The starting design is a 92-residue minibinder that lays its first strand along a strand of the SprT-like protein from Bacillales, with its first helix against the adjoining target loop.

Target: MENAELQALMESVSVEYFGKSFSHQARFNARLRTTGGRYLLRSHDIEMNPKYLSTFGKAEFIQIMKHELCHYHLHLENRGYKHRDADFRNLLREVGAPRFCKPIEMEKNLHGYACKKCGTSFMRQRKMNVSRYRCGRCGGKLVYSGQKKGMQASFNEK

Starting binder: MSDAELLKRALNLALENPGTPIIGEINGDMLDFEYDADTGIIEIYKDPEDYPLFTIDLENKEYESEPGLKTKTRKQLIKEYKELVKRYAEEQ

Predicted starting complex, target first:
């Protein structure tokens, strides 16, 4: 499935289940690791994980598209678009979209970080903007310490 | 330091650094803690690309929990929520 086909599918799902047009861009992002998709607040675009489609098939992929479209439509309408908002939970129920994705089990390359103050190590699948973070043990600044192969179960558990 | 103490410390560090994500390993899970001082909301993430697994609303005195947290971590967060809501009300 190419981005043009993804775009057409997202537009079709929006009309079929929401009765509303999807007017922004849908694209695949192969850099997504654990999530099936995401709604981008600034651009109003939706990114989908191609591994989710190949792993679980089109029916499960459409359920994630519905989930992201709930964020999209509510956000554009200035309604409660966050997971905890009643508007969001009600819309999910209305369109039959799940709150939770099926997990993807993946071989993982982890990024390591260390606190400059206390030396505590942290490991994460996604490389983070380390300059934004502080250590939860002592509040110190972090440094990137490289990649390490590891296992992290439950990345997709909700 | 116990995981209960680490959790309390991470939450306090988030409150002391609004808008700054705090990373901590709690009961074997790598979690992010982020506080928005404008809304009074603390969000706890396992993956920053996903929705929060636990949310503390200090202004409205509410919490929400999603599946995906260990039961032990959830119970510890509920305990800390009760203490934080009380402290937040006293500081207003």
């Amino acid at each position: 499935m190419e981005n043009a086909e993804l775009q057409a599918l997202m537009e079709s799902v929006s009309v079929e289940y929401f009765g509303k047009s999807f007017s922004h861009q849908a694209r695949f992002n192969a850099r997504l690791r654990t999530t099936g998709g995401r709604y981008l607040l600034r651009s109003h675009d939706i990114e989908m994980n191609p591994k989710y489609l190949s792993t679980f098939g089109k029916a499960e992929f459409i359920q994630i598209m519905k989930h992201e479209l709930c964020h999209y439509h509510l956000h554009l309408e200035n309604r409660g678009y966050k997971h905890r908002d009643a508007d969001f939970r009600n819309l999910l129920r209305e369109v039959g979209a799940p709150r939770f994705c099926k997990p993807i089990e993946m071989e993982k390359n982890l990024h390591g970080y260390a606190c400059k103050k206390c030396g505590t190590s942290f490991m994460r699948q996604r490389k983070m903007n380390v300059s934004r973070y502080r250590c939860g043990r002592c509040g110190g600044k972090l440094v990137y310490s490289g990649q390490k192969k590891g296992m992290q179960a439950s990345f997709n558990e909700k | 330091m116990s995981d209960a103490e680490l959790l309390k410390r991470a939450l306090n560090l988030a409150l002391e650094n609004p808008g700054t994500p705090i990373i901590g390993e709690i009961n074997g899970d790598m979690l992010d803690f982020e506080y928005d001082a404008d809304t009074g909301i603390i969000e706890i993430y396992k993956d920053p690309e996903d929705y929060p697994l636990f949310t503390i609303d200090l202004e409205n005195k509410e919490y929400e929990s999603e599946p995906g947290l260990k039961t032990k971590t959830r119970k510890q967060l509920i305990k800390e929520y009760k203490e934080l809501v009380k402290r937040y009300a006293e500081e207003q």

Binder P21 and I23 make backbone hydrogen bonds with target R134 and G136, and the I23 side chain nestles against target F122, M128 and Y133. Around them, acidic binder residues meet target arginines, including D32 with R124 and E34 with R132. All structures and effects on binding described here are computed predictions, with no laboratory measurement behind them. Each mutant is compared with the working design, meaning the best binder so far.

The first mutant is L31->V, in strand 2, where the leucine only grazes target R124. Predicted affinity falls, and the binder has no reliable placement. So marginal a contact hardly explains this, though the leucine may support the binder's own fold.

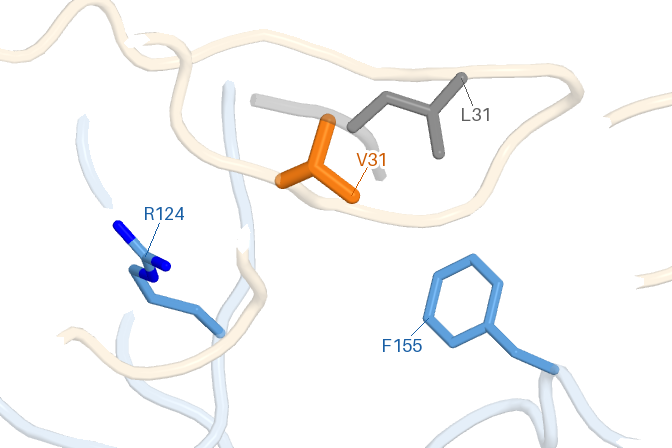
L31->V is shown near target R124 and F155, with the old side chain gray, the new one orange and target residues blue. Throughout, dashed lines are the polar contacts of just the one model drawn; a bond that most other predictions lack is treated as absent in the text.

T55->I + S65->D changes a strand 4 threonine resting on target R84 and a strand 5 serine with no lasting target contact. Predicted affinity is about the same, so neither is kept. Neither new residue engages the target, suggesting that the threonine's contact is dispensable.

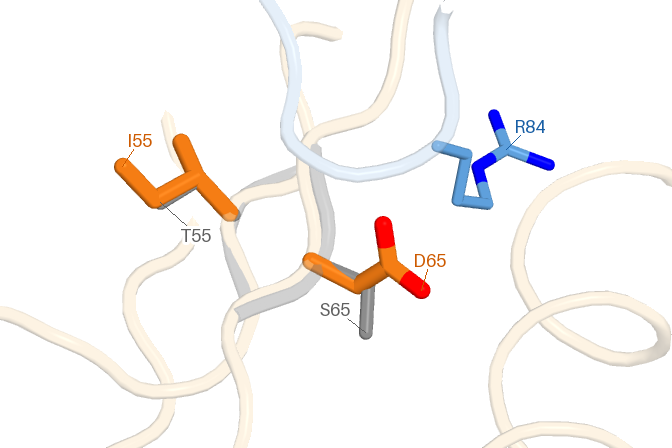
T55->I + S65->D is shown with target R84.

In L13->I + I22->M, the helix 1 leucine lies against target G136 and G139, while the strand 1 isoleucine brushes target R134, C135 and G136. The pair is predicted to diminish binding, and no dependable pose emerges. Either substitution could be unsettling the region where helix and strand meet the target.

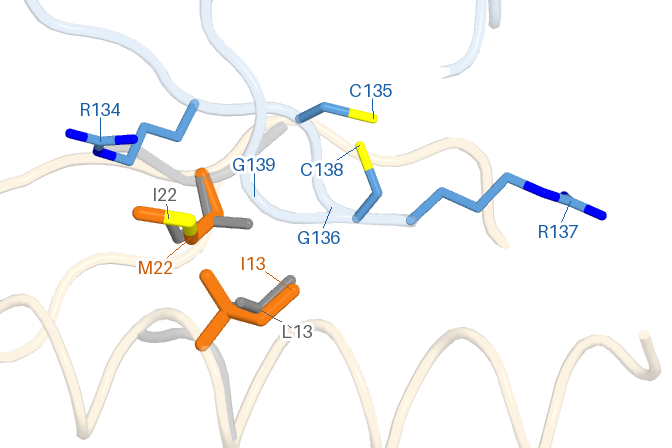
L13->I + I22->M appears beside target R134 through G139.

L6->V shortens a helix 1 side chain that leans on target R137. Predicted affinity holds steady, and the leucine stays. Valine reaches the same arginine, so the extra length seems unimportant.

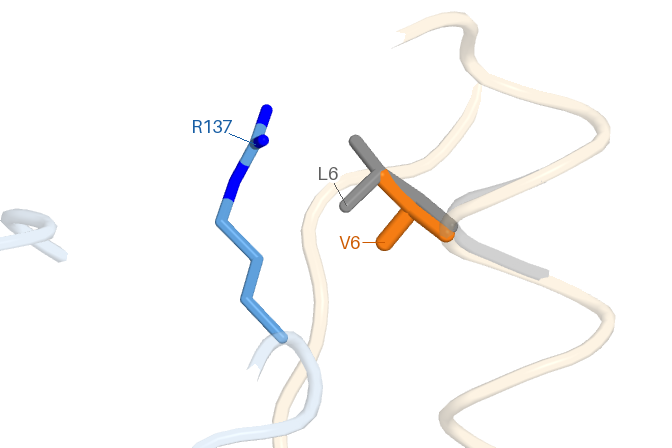
L6->V is shown next to target R137.

I22->Q alters only the strand 1 residue that skims target R134 through G136. Predicted affinity decreases, and the binding pose becomes uncertain. Both mutants with a flexible, unbranched replacement here have lost ground, so the beta-branched isoleucine may help hold the pairing strand in shape.

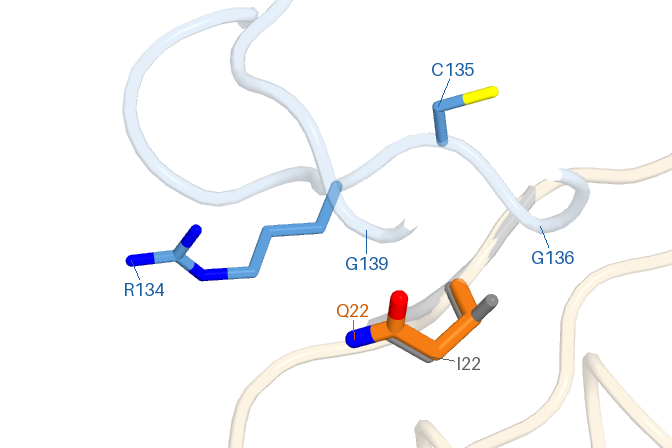
I22->Q appears with target R134, C135, G136 and G139.

M1->E + P67->I replaces the binder's first residue, in faint contact with target R137, and a loop proline lying on target F100 and K158. Predicted binding is essentially unchanged, and the pair is set aside. In a shifted pose, E1 forms a salt bridge with target R137 while I67 only brushes target R99 and F100, so a gain may offset a loss.

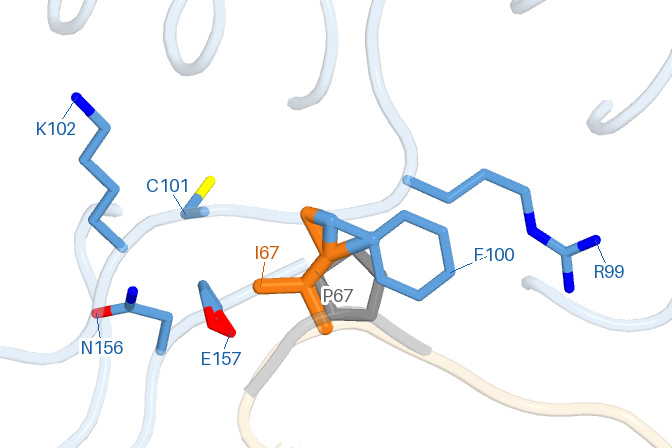
P67->I is shown near target R99, F100 and C101.

E43->K + P48->A reverses a strand 3 charge paired with target R84 and removes a loop proline that grazes target R124 and Y133. Predicted affinity stays level, and neither is adopted. The pose moves and K43 has no stable partner, while target R126 trades its packing with binder E49 for a hydrogen bond to the A48 backbone and a salt bridge to D50. These changes may cancel out.

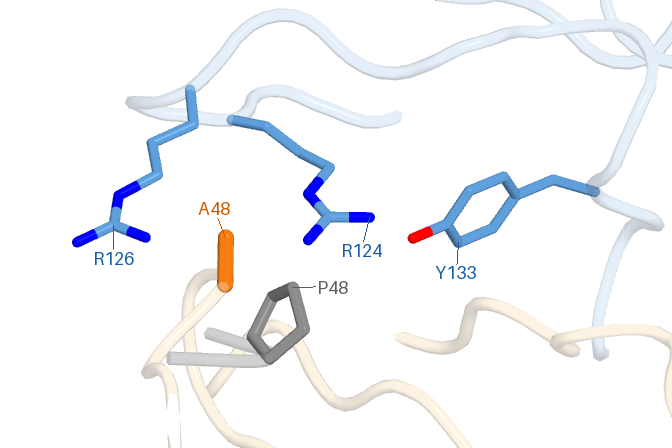
P48->A appears with target R124, R126 and Y133.

L13->I + T20->Q combines the helix position over target G136 and G139 with a loop threonine resting on target R134. Predicted affinity rises, and this becomes the working design. I13 now also touches target C138, and Q20 hydrogen bonds to R134. Binder N17 engages that arginine too, and A10 gains a backbone hydrogen bond with target G136, although R9 stops packing against target R137. Neither substitution can be credited alone, but I13 is evidently acceptable, which points to I22->M as the earlier problem.

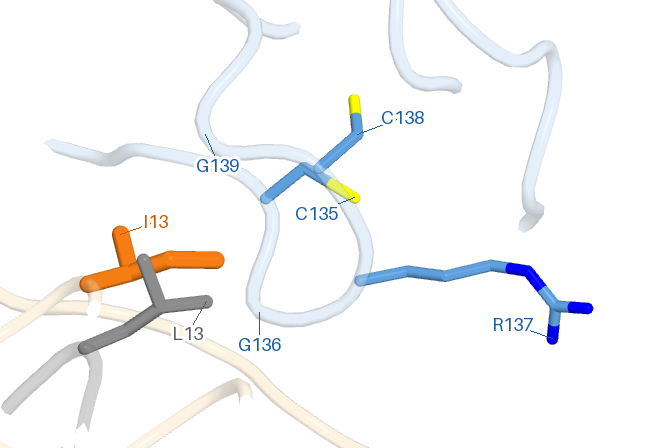
L13->I is shown against target C135 through G139.

K70->R exchanges basic residues at a loop position with no persistent target contact. Predicted affinity hardly moves, so the lysine remains. The arginine finds no partner either, while binder D47 swaps a salt bridge with target R126 for a hydrogen bond to target T34.

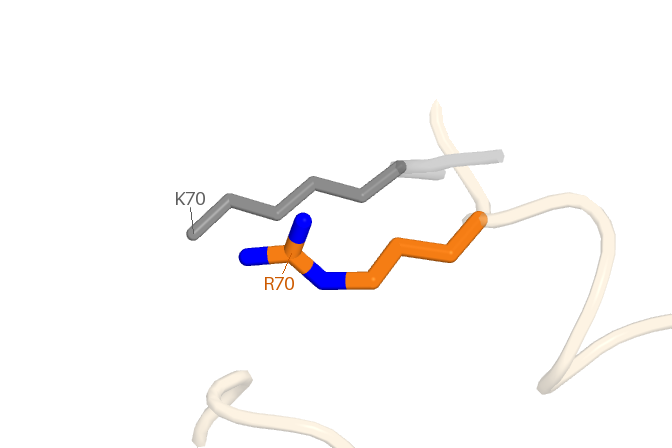
K70->R is shown with no target residue near enough to draw.

Y51->R + L69->Q changes two loop residues. In the working design, Y51 sits against target L41, H71, Y81 and H83 and hydrogen bonds to H71, while L69 just reaches target E157. This mutant is predicted to diminish binding. The binder shifts, R51 contacts target R38 and the Y39 backbone, and Q69 makes no steady contact. Lost aromatic packing is a plausible cause, though the substitutions are not tested separately.

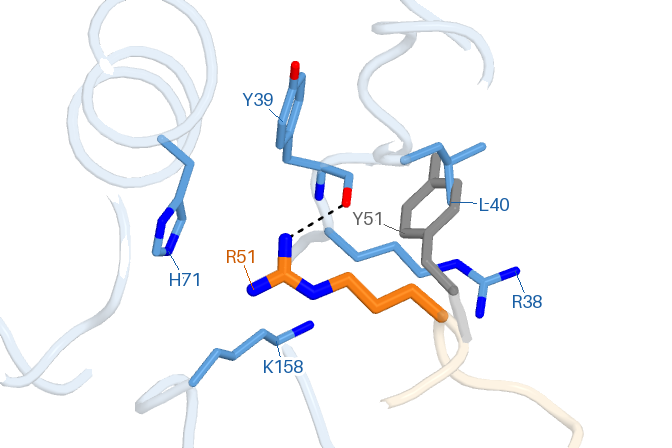
Y51->R appears near target R38, Y39, L40 and H71.

I23->M + D47->L replaces the strand 1 isoleucine seated on target F122, M128 and Y133, along with a loop aspartate paired with target R126. Predicted affinity falls sharply, leaving no trustworthy pose. Methionine may fit the hydrophobic patch poorly and favor the strand less, and leucine cannot form a salt bridge. Either or both could be responsible.

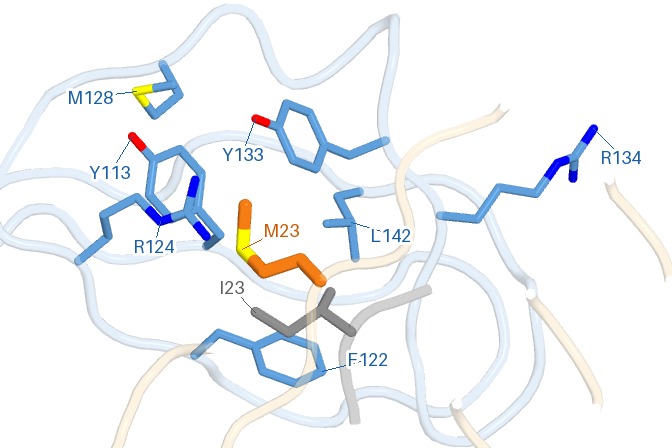
I23->M is shown among target F122, R124, M128, Y133 and R134.

E49->A trims a loop glutamate that lies against target R38 and forms a salt bridge with it. Predicted affinity increases, and the substitution is carried forward. The pose adjusts so that the A49 backbone hydrogen bonds to target R126, binder D47 moves its salt bridge from target R126 to R124, and binder R9 packs against target R137 again. Binder Y51 leaves target L41 and H71. The glutamate may have been holding the loop in a less favorable position, so a salt bridge is not automatically worth preserving.

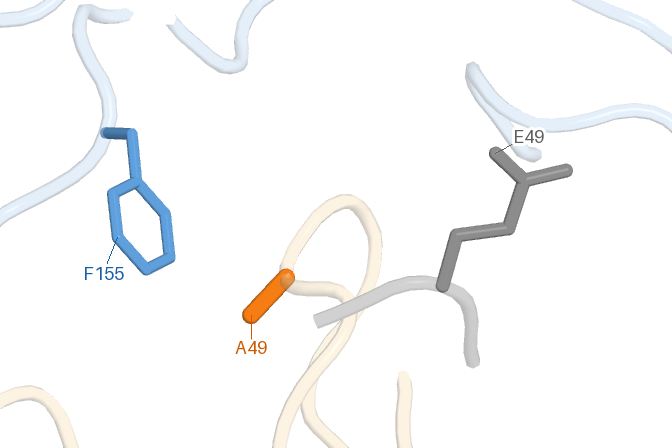
E49->A appears with target F155.

In R9->K + Q20->T, the helix 1 arginine lies along target R137 and hydrogen bonds to its backbone, and the glutamine hydrogen bonds to target R134. Predicted affinity decreases. K9 and T20 still touch those partners, but both hydrogen bonds disappear, as do binder N17's contacts with target R134 and binder E66's salt bridge with target R99. The shorter side chains probably lack the reach or geometry for the same bonds.

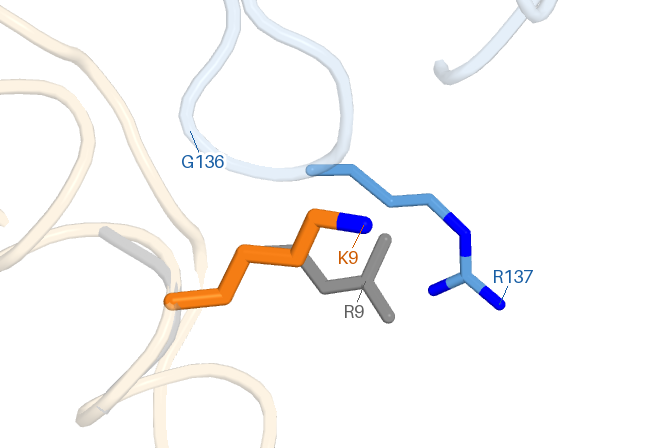
R9->K is shown beside target G136 and R137.

P21->L + S65->D pairs the non-contacting strand 5 serine with the strand 1 proline, which rests on target R132 and Y133 and bonds to the R134 backbone. The mutant is predicted to boost binding and becomes the working design. L21 keeps those contacts and adds a backbone hydrogen bond with target R132, while D65 stays unengaged. Leucine has the backbone NH that proline lacks, so extended strand pairing is the likely explanation, although L21 is never tested alone.

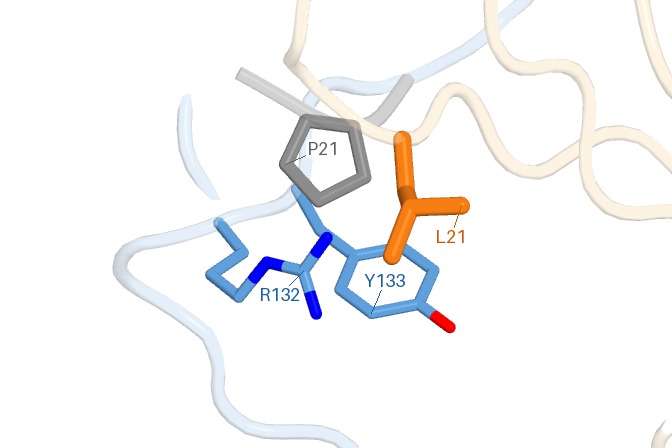
P21->L appears alongside target R132 and Y133.

D47->N removes the charge from a loop residue that forms a salt bridge with target R124 and hydrogen bonds to the backbone of Q125 and R126. Predicted affinity falls. Asparagine keeps those hydrogen bonds but loses the salt bridge. The binder shifts, picking up target R33 and R42 while losing the backbone hydrogen bonds of its own A10 and A49. Since the two side chains are so alike in shape, the charge appears to be what seats this loop.

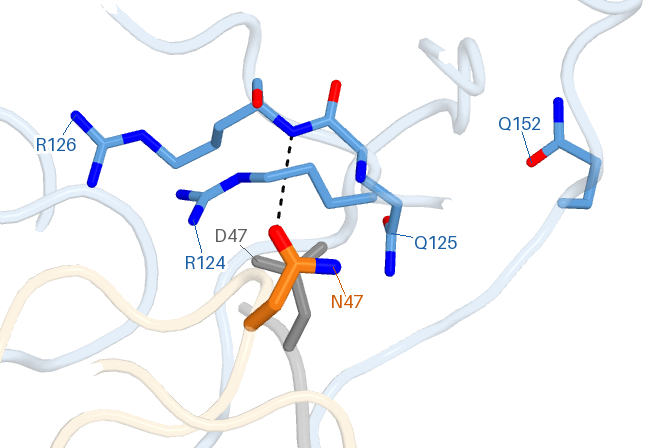
D47->N is shown with target R124, Q125 and R126.

K46->E + K70->Y changes a strand 3 lysine lying on target F155 and the loop lysine that has no target partner. The pair is predicted to diminish binding. E46 forms a salt bridge with target K158 in place of the F155 contact, and Y70 merely grazes K158. Lysine's long chain against the aromatic ring may be worth more than the new charge pair, though Y70 could share the blame.

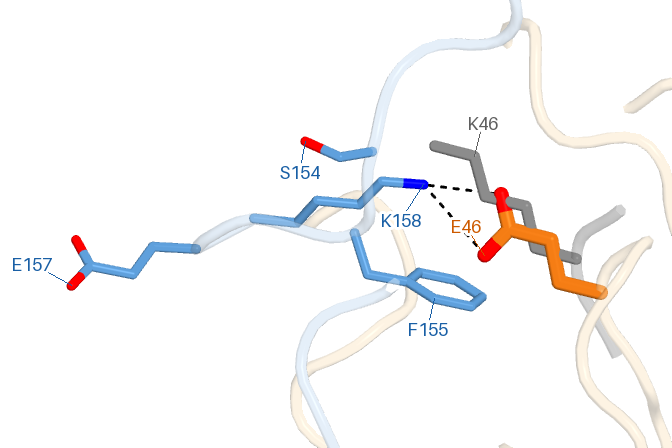
K46->E appears near target S154, F155, E157 and K158.

D50->Y + P52->M alters a loop aspartate in light contact with target T35 and R126 and a proline with no regular contact. Predicted affinity decreases. In the altered pose, Y50 hydrogen bonds to target Y133 and M52 brushes target R99, but binder D47 loses contacts with target Q125 and R126, and binder R9 loses its packing on target R137. Added bulk or lost proline rigidity may displace the loop.

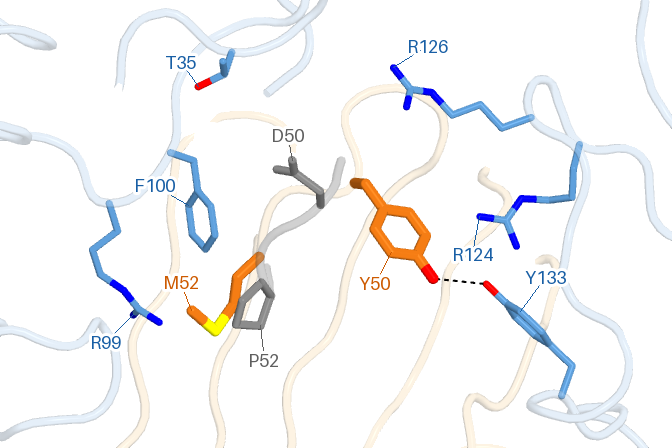
D50->Y + P52->M is shown with target T35, R99, R126 and Y133.

Q20->T + M30->I replaces the glutamine that lies along and hydrogen bonds to target R134, plus a strand 2 methionine on target F122. Predicted affinity is about the same, and neither is kept. I30 still meets F122 and T20 rests on target Y133 and R134, while binder N17 again lets go of R134. Q20 therefore looks replaceable, which makes R9->K the likelier cause of the earlier decline, unless I30 compensates here.

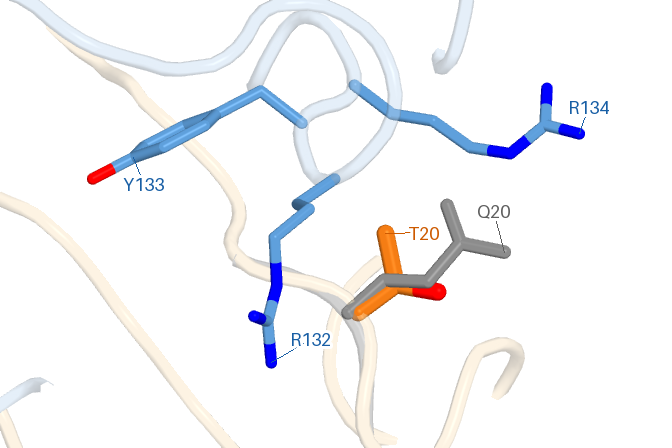
Q20->T appears beside target R132, Y133 and R134.

The best design overall carries L13->I + T20->Q + P21->L + E49->A + S65->D. Its predicted binding is far better than that of the start, and its interface is modelled with confidence.

Final binder: MSDAELLKRALNIALENPGQLIIGEINGDMLDFEYDADTGIIEIYKDPADYPLFTIDLENKEYEDEPGLKTKTRKQLIKEYKELVKRYAEEQ

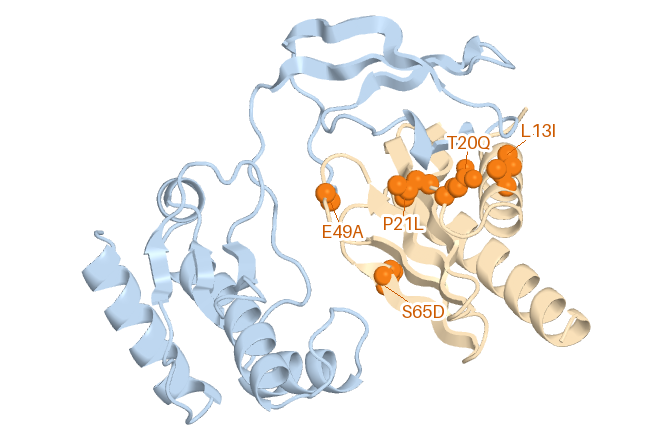
The whole final complex is shown with the target pale blue, the binder pale orange and side chains that differ from the start as orange spheres.

For this target, the predictions favor a binder strand that pairs with the backbone of target R132, R134 and G136. That means a residue with a free backbone NH, such as leucine, at binder position 21, and isoleucine at 22 and 23, the latter covering target F122, M128 and Y133. Beside the strand, the favored helix presents R9 to the backbone of target R137, with small A10 and aliphatic residues at 6 and 13 against the same loop. Polar N17 and Q20 engage target R134, though threonine at 20 can be tolerated.

The predictions also favor acidic side chains facing particular target arginines: binder D47 and D32 at R124, E34 at R132, and E64 and E66 at R89 and R99, with only D47 tested directly. Alanine is preferred over glutamate at binder position 49, and K46 and Y51 are best left against target F155 and F100. The changes to avoid are flexible replacements in the pairing strand, valine at 31, loss of the charge at 47, and bulky residues at 50 and 52 together.